# Designing a minibinder against KdgF

The site considered here on KdgF, a pectin degradation protein from Bacteroidota, mixes basic and acidic side chains with small hydrophobic patches, spread over strands and loops. The chemical problem was to cover those patches with a 75-residue minibinder without stranding the charges beside them. All structures and all changes in binding were predicted by computation, and none was confirmed by measurement.

Target sequence: MKKQLLAAVFMLLALRVSAQQVQHFELKKLPVKPVNELLTRGMISGEQGTIGYFVYKKGAVVPTHQHSNEQYSLITSGSVRVKIGEKEYIVKAGEGIIIPSNVPHSFTALEHNTIDIDFFAPARKDWIEGNDNYYK

Starting binder: QKTPTEQLREMQDFKLNPNAPPGYERAYMDVVAAYYEQNGDDDDDDGDGDDEDDDERFAAFILKNMDAALAAAAQ

Backbone model:
């Protein structure tokens, strides 16, 4: 049996085991990645979903984009403008918006220190694999 | 007649702005960063000022500086 086949099988088994662990976390301690100069993202994923922790400066924009994941956005500080086609939603602290799969949307922070907690189902495999479209 | 805040809102829709030249989003971010360089990232004052006036000053700054930033981004 070739060593490459054995290594591939072992690596697949290890990946399955690691995906099933209980995770305790604190949002503010998640490793963050700059999306751009005005916005940072922390993330943590389980098997079935991903939580995003976004901290915006006022005026930060996530340009119009879409993804297959359903998105549950909860604003915990400040406020955002969410645009979906020609419709606009002002979402304030304590409010949320659910964006269905493949619906184009954009977010603009309206206040200093705006915080958006996003839940995605299924998990954001593009983020897990480091393949983010709006990083650029 | 639109207020500065209303004009800024229209400009922030990068993908739906039919007149957005190449580098439009980068220019916008550079102008916002410049605003913070002049006015600070973290507002420590307990200001009694009108929040509407702060929003209008933010928008006016962005609108005033976008032409120069677009010219720089095009190079």
């Amino acid at each position: 049996m070739k060593k490459q086949l054995l290594a591939a099988v072992f690596m697949l088994l290890a990946l399955r085991v690691s995906a099933q662990q209980v995770q305790h976390f604190e949002l503010k301690k998640l490793p963050v990645k700059p999306v751009n100069e005005l916005l940072t993202r922390g993330m943590i994923s389980g098997e079935q979903g991903t939580i995003g922790y976004f901290v915006y400066k006022k005026g930060a924009v996530v340009p119009t984009h879409q993804h297959s994941n359903e998105q549950y956005s909860l604003i915990t500080s400040g406020s955002v403008r969410v645009k979906i086609g020609e419709k606009e939603y002002i979402v304030k602290a304590g409010e949320g918006i659910i964006i269905p799969s493949n619906v184009p949307h954009s977010f603009t922070a309206l206040e200093h220190n705006t915080i958006d907690i996003d839940f995605f189902a299924p998990a954001r495999k593009d983020w897990i694999e480091g393949n983010d479209n709006y990083y650029k | 007649q639109k207020t500065p805040t209303e004009q800024l809102r229209e400009m922030q829709d990068f993908k739906l702005n039919p007149n957005a030249p190449p580098g439009y989003e980068r220019a916008y971010m550079d102008v916002v960063a410049a605003y913070y360089e002049q006015n600070g990232d973290d507002d420590d004052d307990d200001g009694d000022g009108d929040d509407e006036d702060d929003d209008e000053r933010f928008a006016a700054f962005i609108l005033k500086n976008m032409d120069a930033a677009l010219a720089a981004a095009a190079q």

The starting binder could not be placed reliably on the target. Each variant was made from the best design so far and compared with it. Swaps always refer to binder residues.

## Helix 2 and its flanking loops

With leucine in place of Val32, in helix 2, predicted binding stayed level. Neither version had a dependable pose to interpret, and valine was kept.

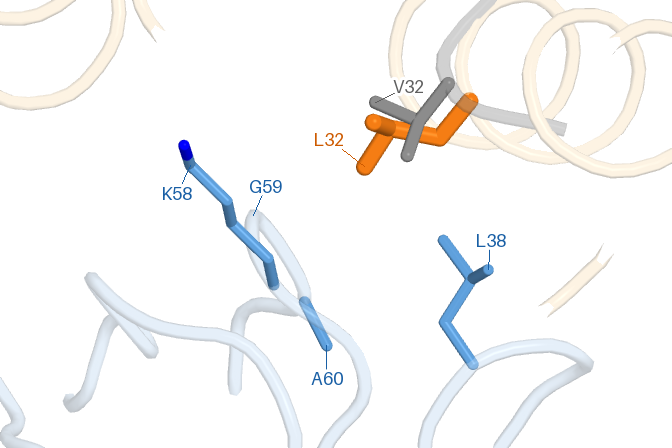
Leucine in place of Val32 near target Leu38, Lys58 and Gly59, with old side chains gray, new ones orange and target residues blue throughout the close-ups. These views use one predicted model apiece and draw its polar contacts as dashes; only those that persist from model to model count as bonds in the text.

Alanine in place of loop residue Leu16 boosted predicted affinity and was carried forward. The alanine made no lasting contact with the target, so its contacts did not explain the gain.

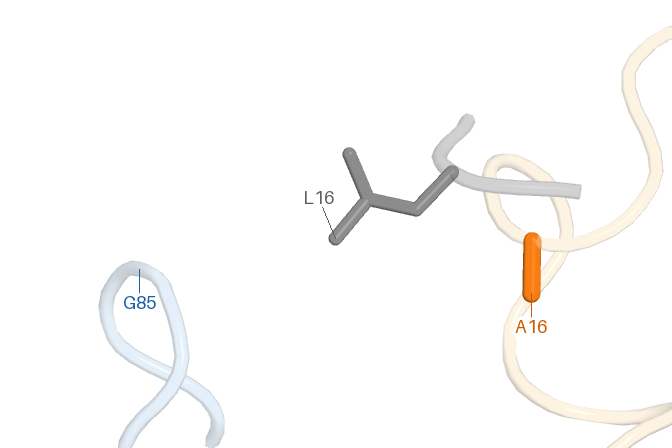
Alanine in place of Leu16, near target Gly85.

Phenylalanine in place of Glu25, glutamine in place of Met29 and glutamate in place of Asp41 together scored better in the prediction, and all were kept. In helix 2, Glu25 had touched target Pro63, while Phe25 covered both Pro63 and Val61, a hydrophobic pair suited to a ring. Gln29 still lay against target Leu38 and turned methionine's packing on target Asn36 into a hydrogen bond. Loop residue 41 retained its salt bridge to target Lys57. No one swap could be credited.

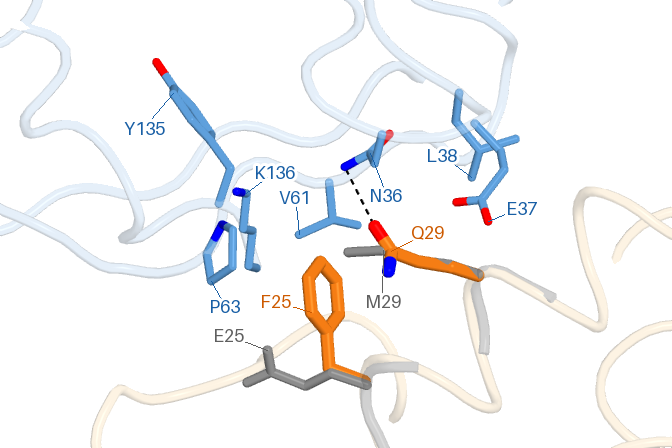
Glutamine in place of Met29 and phenylalanine in place of Glu25, with target Asn36, Leu38, Val61 and Pro63.

For threonine in place of Lys15 and isoleucine in place of Tyr28, the prediction was a steep decline, and the variant was dropped. It had no reliable pose. Lys15, in helix 1, had only grazed target Thr64, but Tyr28, in helix 2, had rested on target Gly59 and Val61 and hydrogen-bonded to the Gly59 backbone. Isoleucine cannot supply that side-chain bond, making it the likelier cause.

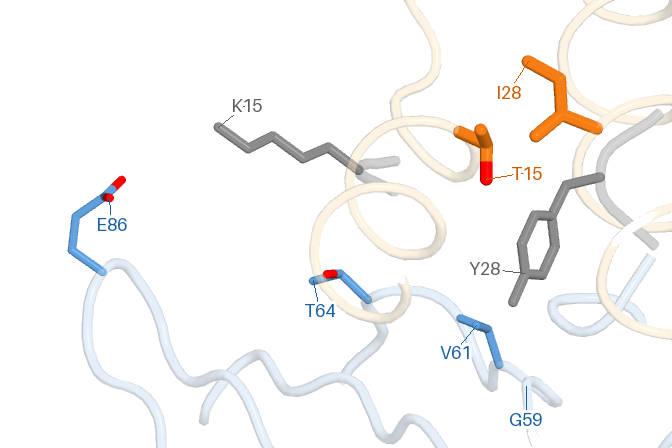
Isoleucine in place of Tyr28 and threonine in place of Lys15, overlaid on the earlier pose with target Gly59, Val61 and Thr64.

In the variant with arginine in place of Gln29, glutamine in place of Asp42 and leucine in place of Phe58, the modelled association was far weaker. The pose became uncertain, and the swaps were discarded. They had disturbed three places at once: Gln29 at target Asn36 and Leu38, loop residue Asp42 at target His112 and Asn113, and Phe58 of helix 3 at target Lys58 and Gly59.

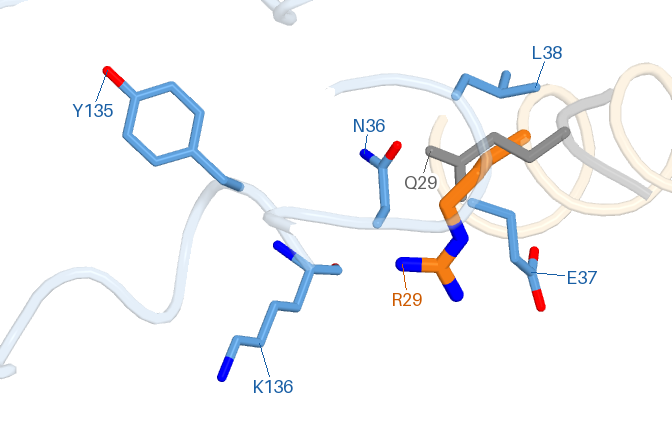
Arginine in place of Gln29, with target Asn36, Glu37 and Leu38.

Taken on its own, glycine in place of Asp48 appeared neutral for predicted binding and was not adopted. Neither residue at this loop position engaged the target persistently.

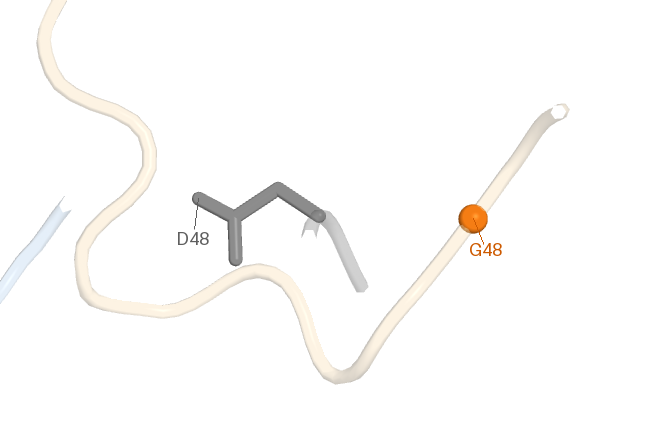
Glycine in place of Asp48, with the old binder overlaid on the new pose and no target residue close enough to draw.

## The surface around target Lys57, Lys58 and His112

With asparagine in place of Arg26, glutamate in place of Tyr28 and glutamine in place of Tyr36, predicted binding fell sharply, and this helix 2 variant was set aside. No clear pose remained. Arg26 had made no regular contact, whereas Tyr36 had touched target Leu38, Lys57 and His112 and hydrogen-bonded to the target's Lys58 backbone. Replacing both rings with polar side chains plausibly cost too much packing.

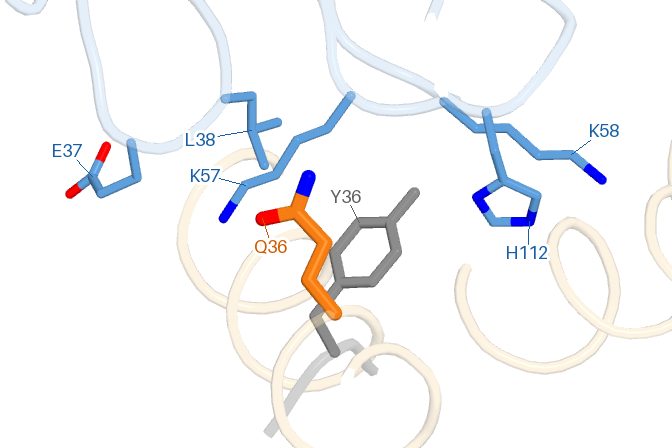
Glutamine in place of Tyr36, overlaid on the earlier pose with target Leu38, Lys57, Lys58 and His112.

Leucine in place of Tyr36 raised predicted affinity and was retained. Of the tyrosine's contacts, it kept only the packing on target Lys57. However, binder Glu41 now also packed on that lysine and hydrogen-bonded through its backbone to target His112. A smaller nonpolar side chain may have let the loop settle closer.

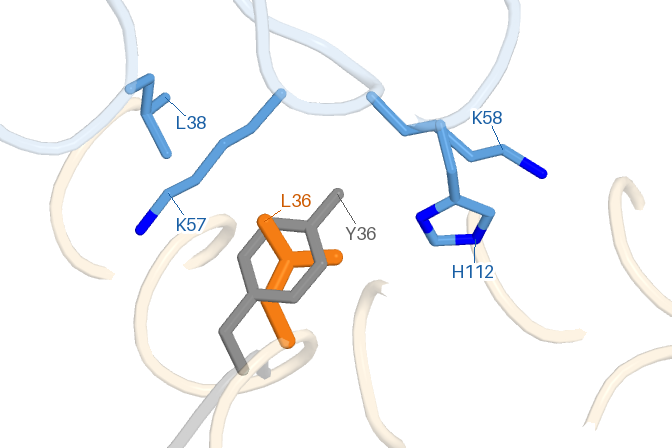
Leucine in place of Tyr36, with target Leu38, Lys57, Lys58 and His112.

Threonine in place of Phe14 with aspartate in place of Glu41 came out far worse in the calculation, and neither was kept. Helix 1 lost the contact of Phe14 with target Val61, along with the packing of Gln12 on target Val61 and Thr108. The shorter Asp41 hydrogen-bonded to target His112 but lost target Lys57. Aspartate had reached that lysine in an earlier design, so length alone was an incomplete explanation.

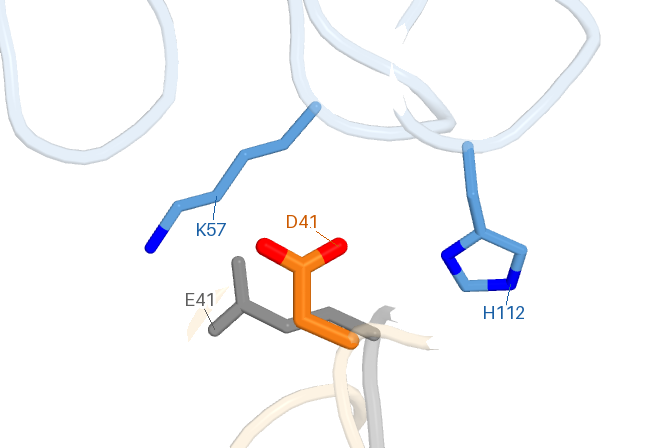
Aspartate in place of Glu41, with target Lys57 and His112.

For alanine in place of Asp50 and glutamate in place of Asp54, the prediction was an improvement, and both went forward. Loop position 50 had no stable contact either way. In helix 3, Asp54 had just brushed target Lys58, while Glu54 packed against it and hydrogen-bonded to target His112. The extra reach probably helped, though it was not tested alone. Binder Phe25 lost a contact with target Lys136.

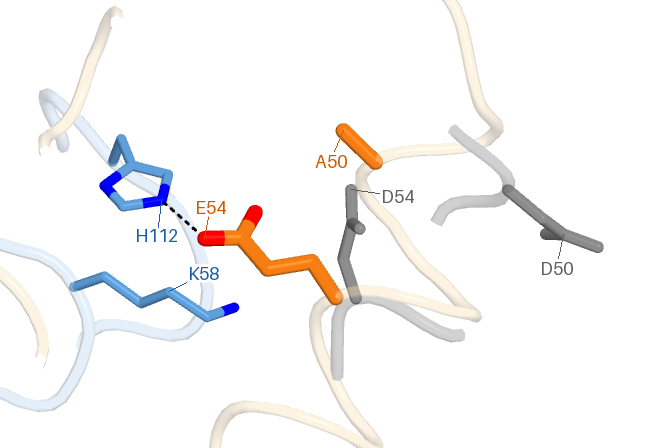
Glutamate in place of Asp54 and alanine in place of Asp50, with target Lys58 and His112.

## Helix 1 at target Arg81, and contacts along helices 2 and 3

In the variant with glutamate in place of Arg9, in helix 1, the modelled interaction was weaker, and arginine stayed. Arg9 had formed a salt bridge with target Glu88 while lying against the like-charged target Arg81. Glutamate reversed the arrangement, pairing with Arg81 but sitting near Glu88. Binder Gln12 also lost its packing on target Thr108, and binder Asp13 on target Lys83.

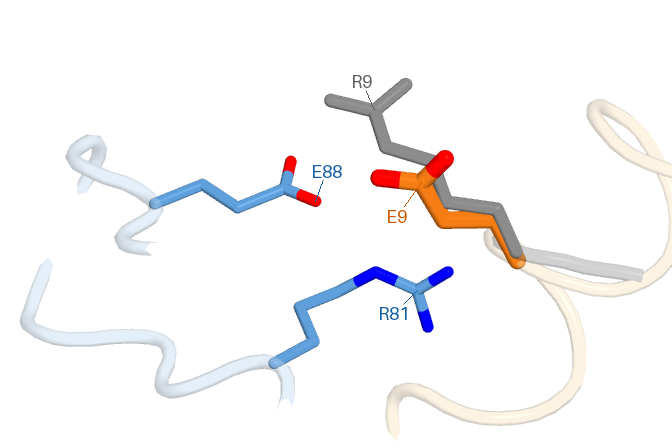
Glutamate in place of Arg9, with target Arg81 and Glu88.

By itself, glutamate in place of Gln38, in helix 2, appeared to leave predicted binding unchanged and was not kept. Neither residue held a contact with the target, although binder Asp43 gained one with target His112.

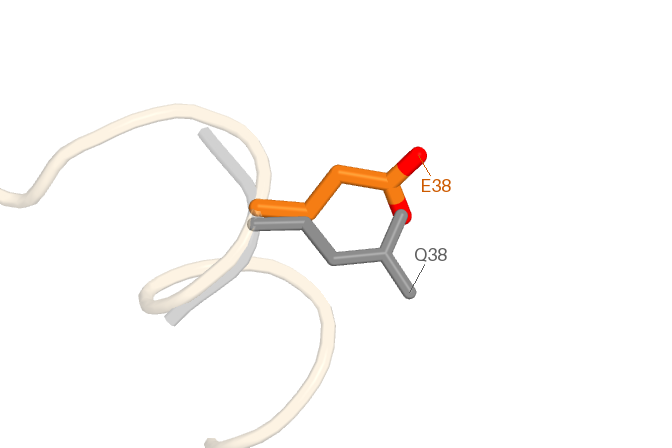
Glutamate in place of Gln38, with no target residue close enough to draw.

With phenylalanine in place of Tyr28, leucine in place of Gln29 and asparagine in place of Glu54, predicted binding dropped steeply. The variant lacked a credible pose and was dropped. The first two swaps removed the groups that hydrogen-bonded to target Gly59 and Asn36, while the third shortened and neutralized the side chain at target Lys58 and His112. Keeping a ring at position 28 was not enough in this combination.

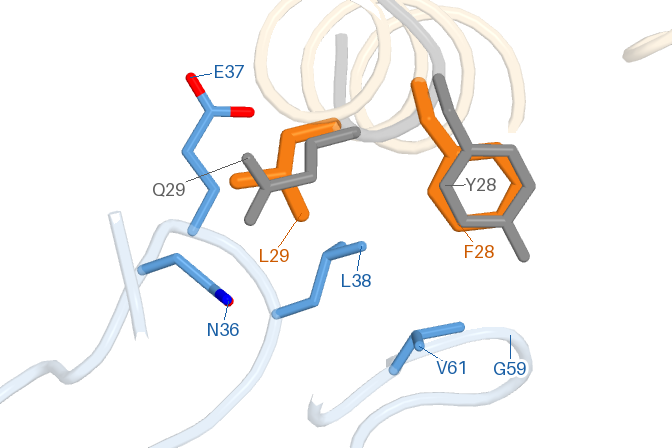
Phenylalanine in place of Tyr28 and leucine in place of Gln29, overlaid on the earlier pose with target Asn36, Leu38, Gly59 and Val61.

Serine in place of Asp13, glutamine in place of Glu54 and glutamate in place of Asp55 severely compromised predicted affinity and were discarded. The binder could no longer be placed with confidence. Asp13 had formed a salt bridge with target Lys83, and Asp55 with target Lys58, where Glu54 also packed. Removing two acids beside these lysines may have mattered, though the swaps were not separated.

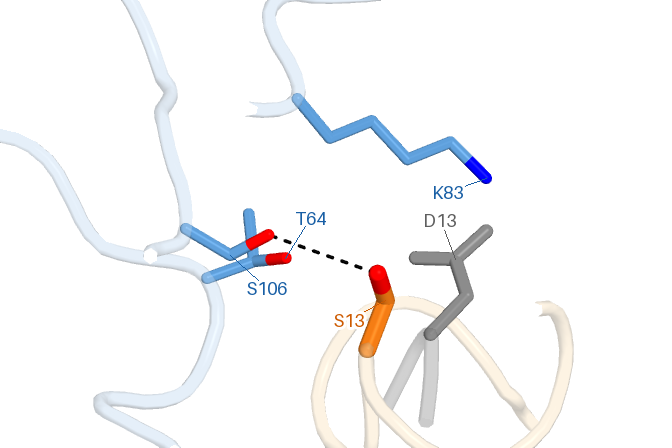
Serine in place of Asp13, with target Thr64, Lys83 and Ser106.

## Helix 1 and the loop that follows it

Glutamate in place of Arg9 with glycine in place of Ala20 fared far worse than the best design so far in the prediction, and the pair was not adopted. Glu9 again traded the salt bridge with target Glu88 for one with target Arg81. Binder Gln12 lost its hydrogen bond to Arg81 and its packing on target Val61 and Thr108. Position 20 had no persistent contact, so glycine may have deepened the loss indirectly by loosening the loop.

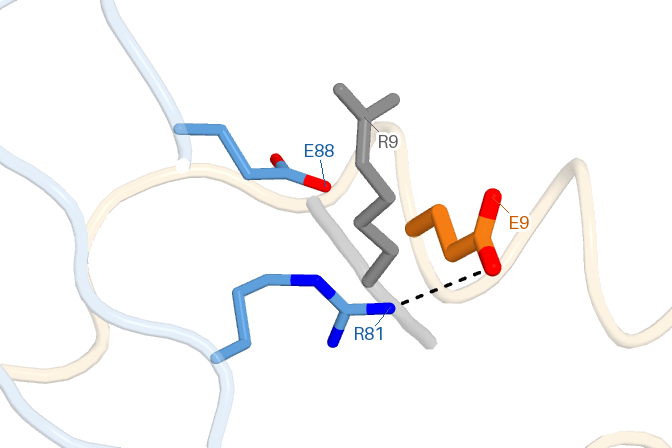
Glutamate in place of Arg9, with target Arg81 and Glu88.

For glutamate in place of Arg9 and alanine in place of Lys15, the prediction was an improvement, and both were carried forward. Glu9 now bridged target Arg81 and Lys83, though it remained near target Glu88. Ala15 gave up the lysine's packing on target Thr64, and neighboring binder Ala16 gained backbone hydrogen bonds to that threonine. Binder Asp13 and Phe14 lost packing on target Lys83 and Val61, respectively. Since Glu9 alone had lowered predicted binding, Ala15 made the difference in this pairing, perhaps by letting the backbone approach.

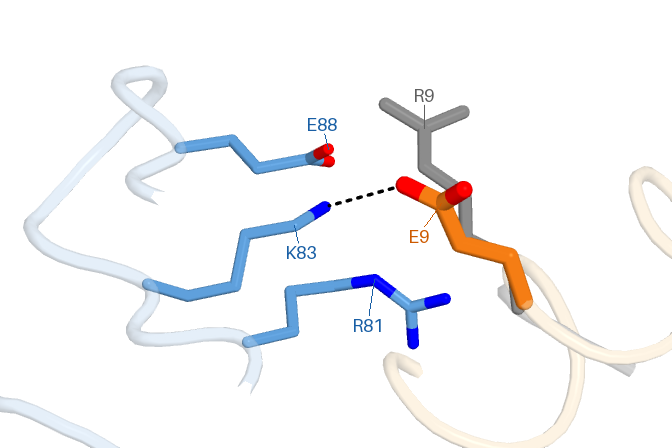
Glutamate in place of Arg9, with target Arg81, Lys83 and Glu88.

## The patches at target Leu38 and Arg81

In the variant with leucine in place of Ala33, the modelled association was much weaker, and alanine stayed. This helix 2 alanine had lightly touched target Glu37 and Leu38. With leucine no reliable pose was found, suggesting too little room for the larger side chain.

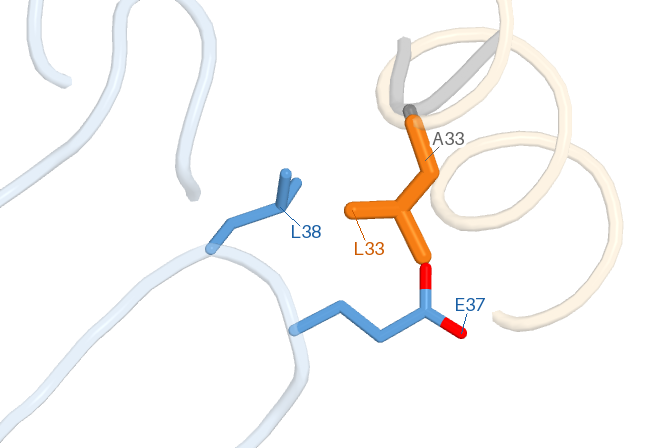
Leucine in place of Ala33, overlaid on the earlier pose with target Glu37 and Leu38.

Taken together, glycine in place of Ala20 and leucine in place of Ala33 appeared to strongly disfavor predicted binding and were not kept. The pose was again uncertain. Leucine alone had already produced a large loss, so little could be learned about the glycine.

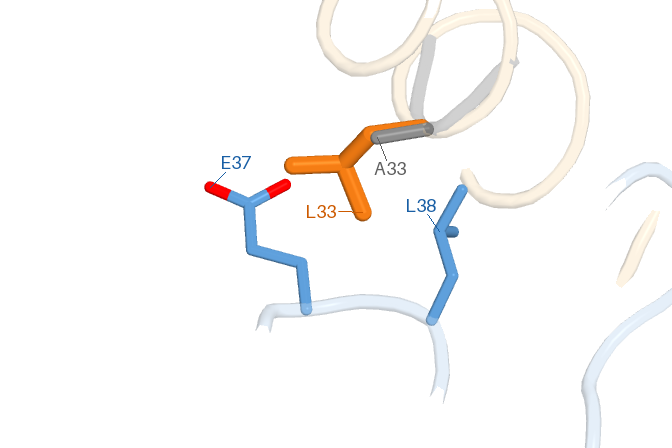
Leucine in place of Ala33, overlaid on the earlier pose with target Glu37 and Leu38.

With tyrosine in place of Glu9, predicted binding held level, and glutamate remained. Tyrosine gave up both salt bridges but escaped the like charge of target Glu88 and packed on target Arg81 and Leu110. Binder Asp13 gained a salt bridge to Arg81 and packing on target Lys83, while binder Gln12 lost its hydrogen bond to Arg81. These changes seemed to cancel.

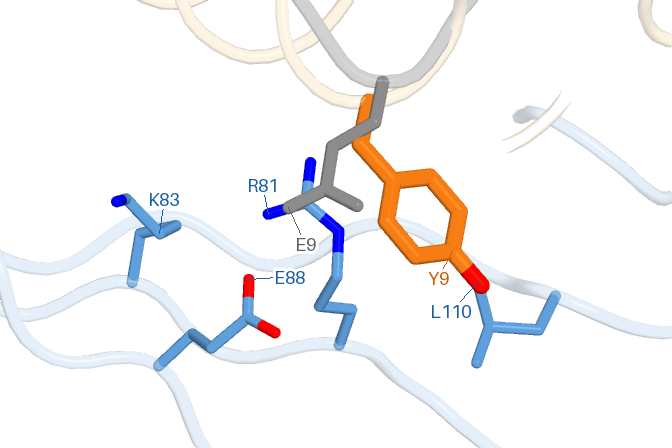
Tyrosine in place of Glu9, with target Arg81, Lys83, Glu88 and Leu110.

## The whole interface

The best design overall was the one that added Glu9 and Ala15 to the earlier retained swaps. Its predicted binding was far better than that of the starting binder, and its interface was modelled with confidence.

Final binder: QKTPTEQLEEMQDFAANPNAPPGYFRAYQDVVAAYLEQNGEDDDDDGDGADEDEDERFAAFILKNMDAALAAAAQ

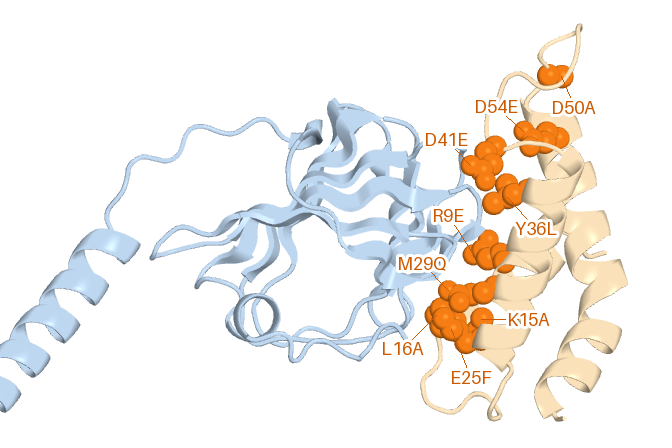
The final complex, with the target pale blue, the binder pale orange and side chains that differ from the start as orange spheres.

The predictions favored nonpolar packing around target Gly59, Val61 and Pro63, supplied by binder Phe25, Tyr28, Val32 and Phe58. Hydrogen bonds accompanied it, from binder Tyr28 to target Gly59, Gln29 to target Asn36, Gln12 to target Arg81, and the Ala16 backbone to target Thr64. The favored designs placed acids at the target's lysines: Asp13 at Lys83, Glu41 at Lys57, and Glu54 and Asp55 at Lys58. They also had alanine at binder positions 15, 16 and 33, and leucine rather than tyrosine at 36. Position 9 depended on its surroundings, with glutamate favored only alongside Ala15, where tyrosine did about as well.

The clearest thing to avoid in the predictions was added bulk at position 33. Every variant that replaced Tyr28, replaced Gln29, neutralized Glu54 or put glycine at 20 also lost heavily in predicted binding, but each carried other swaps, so those cautions are less certain.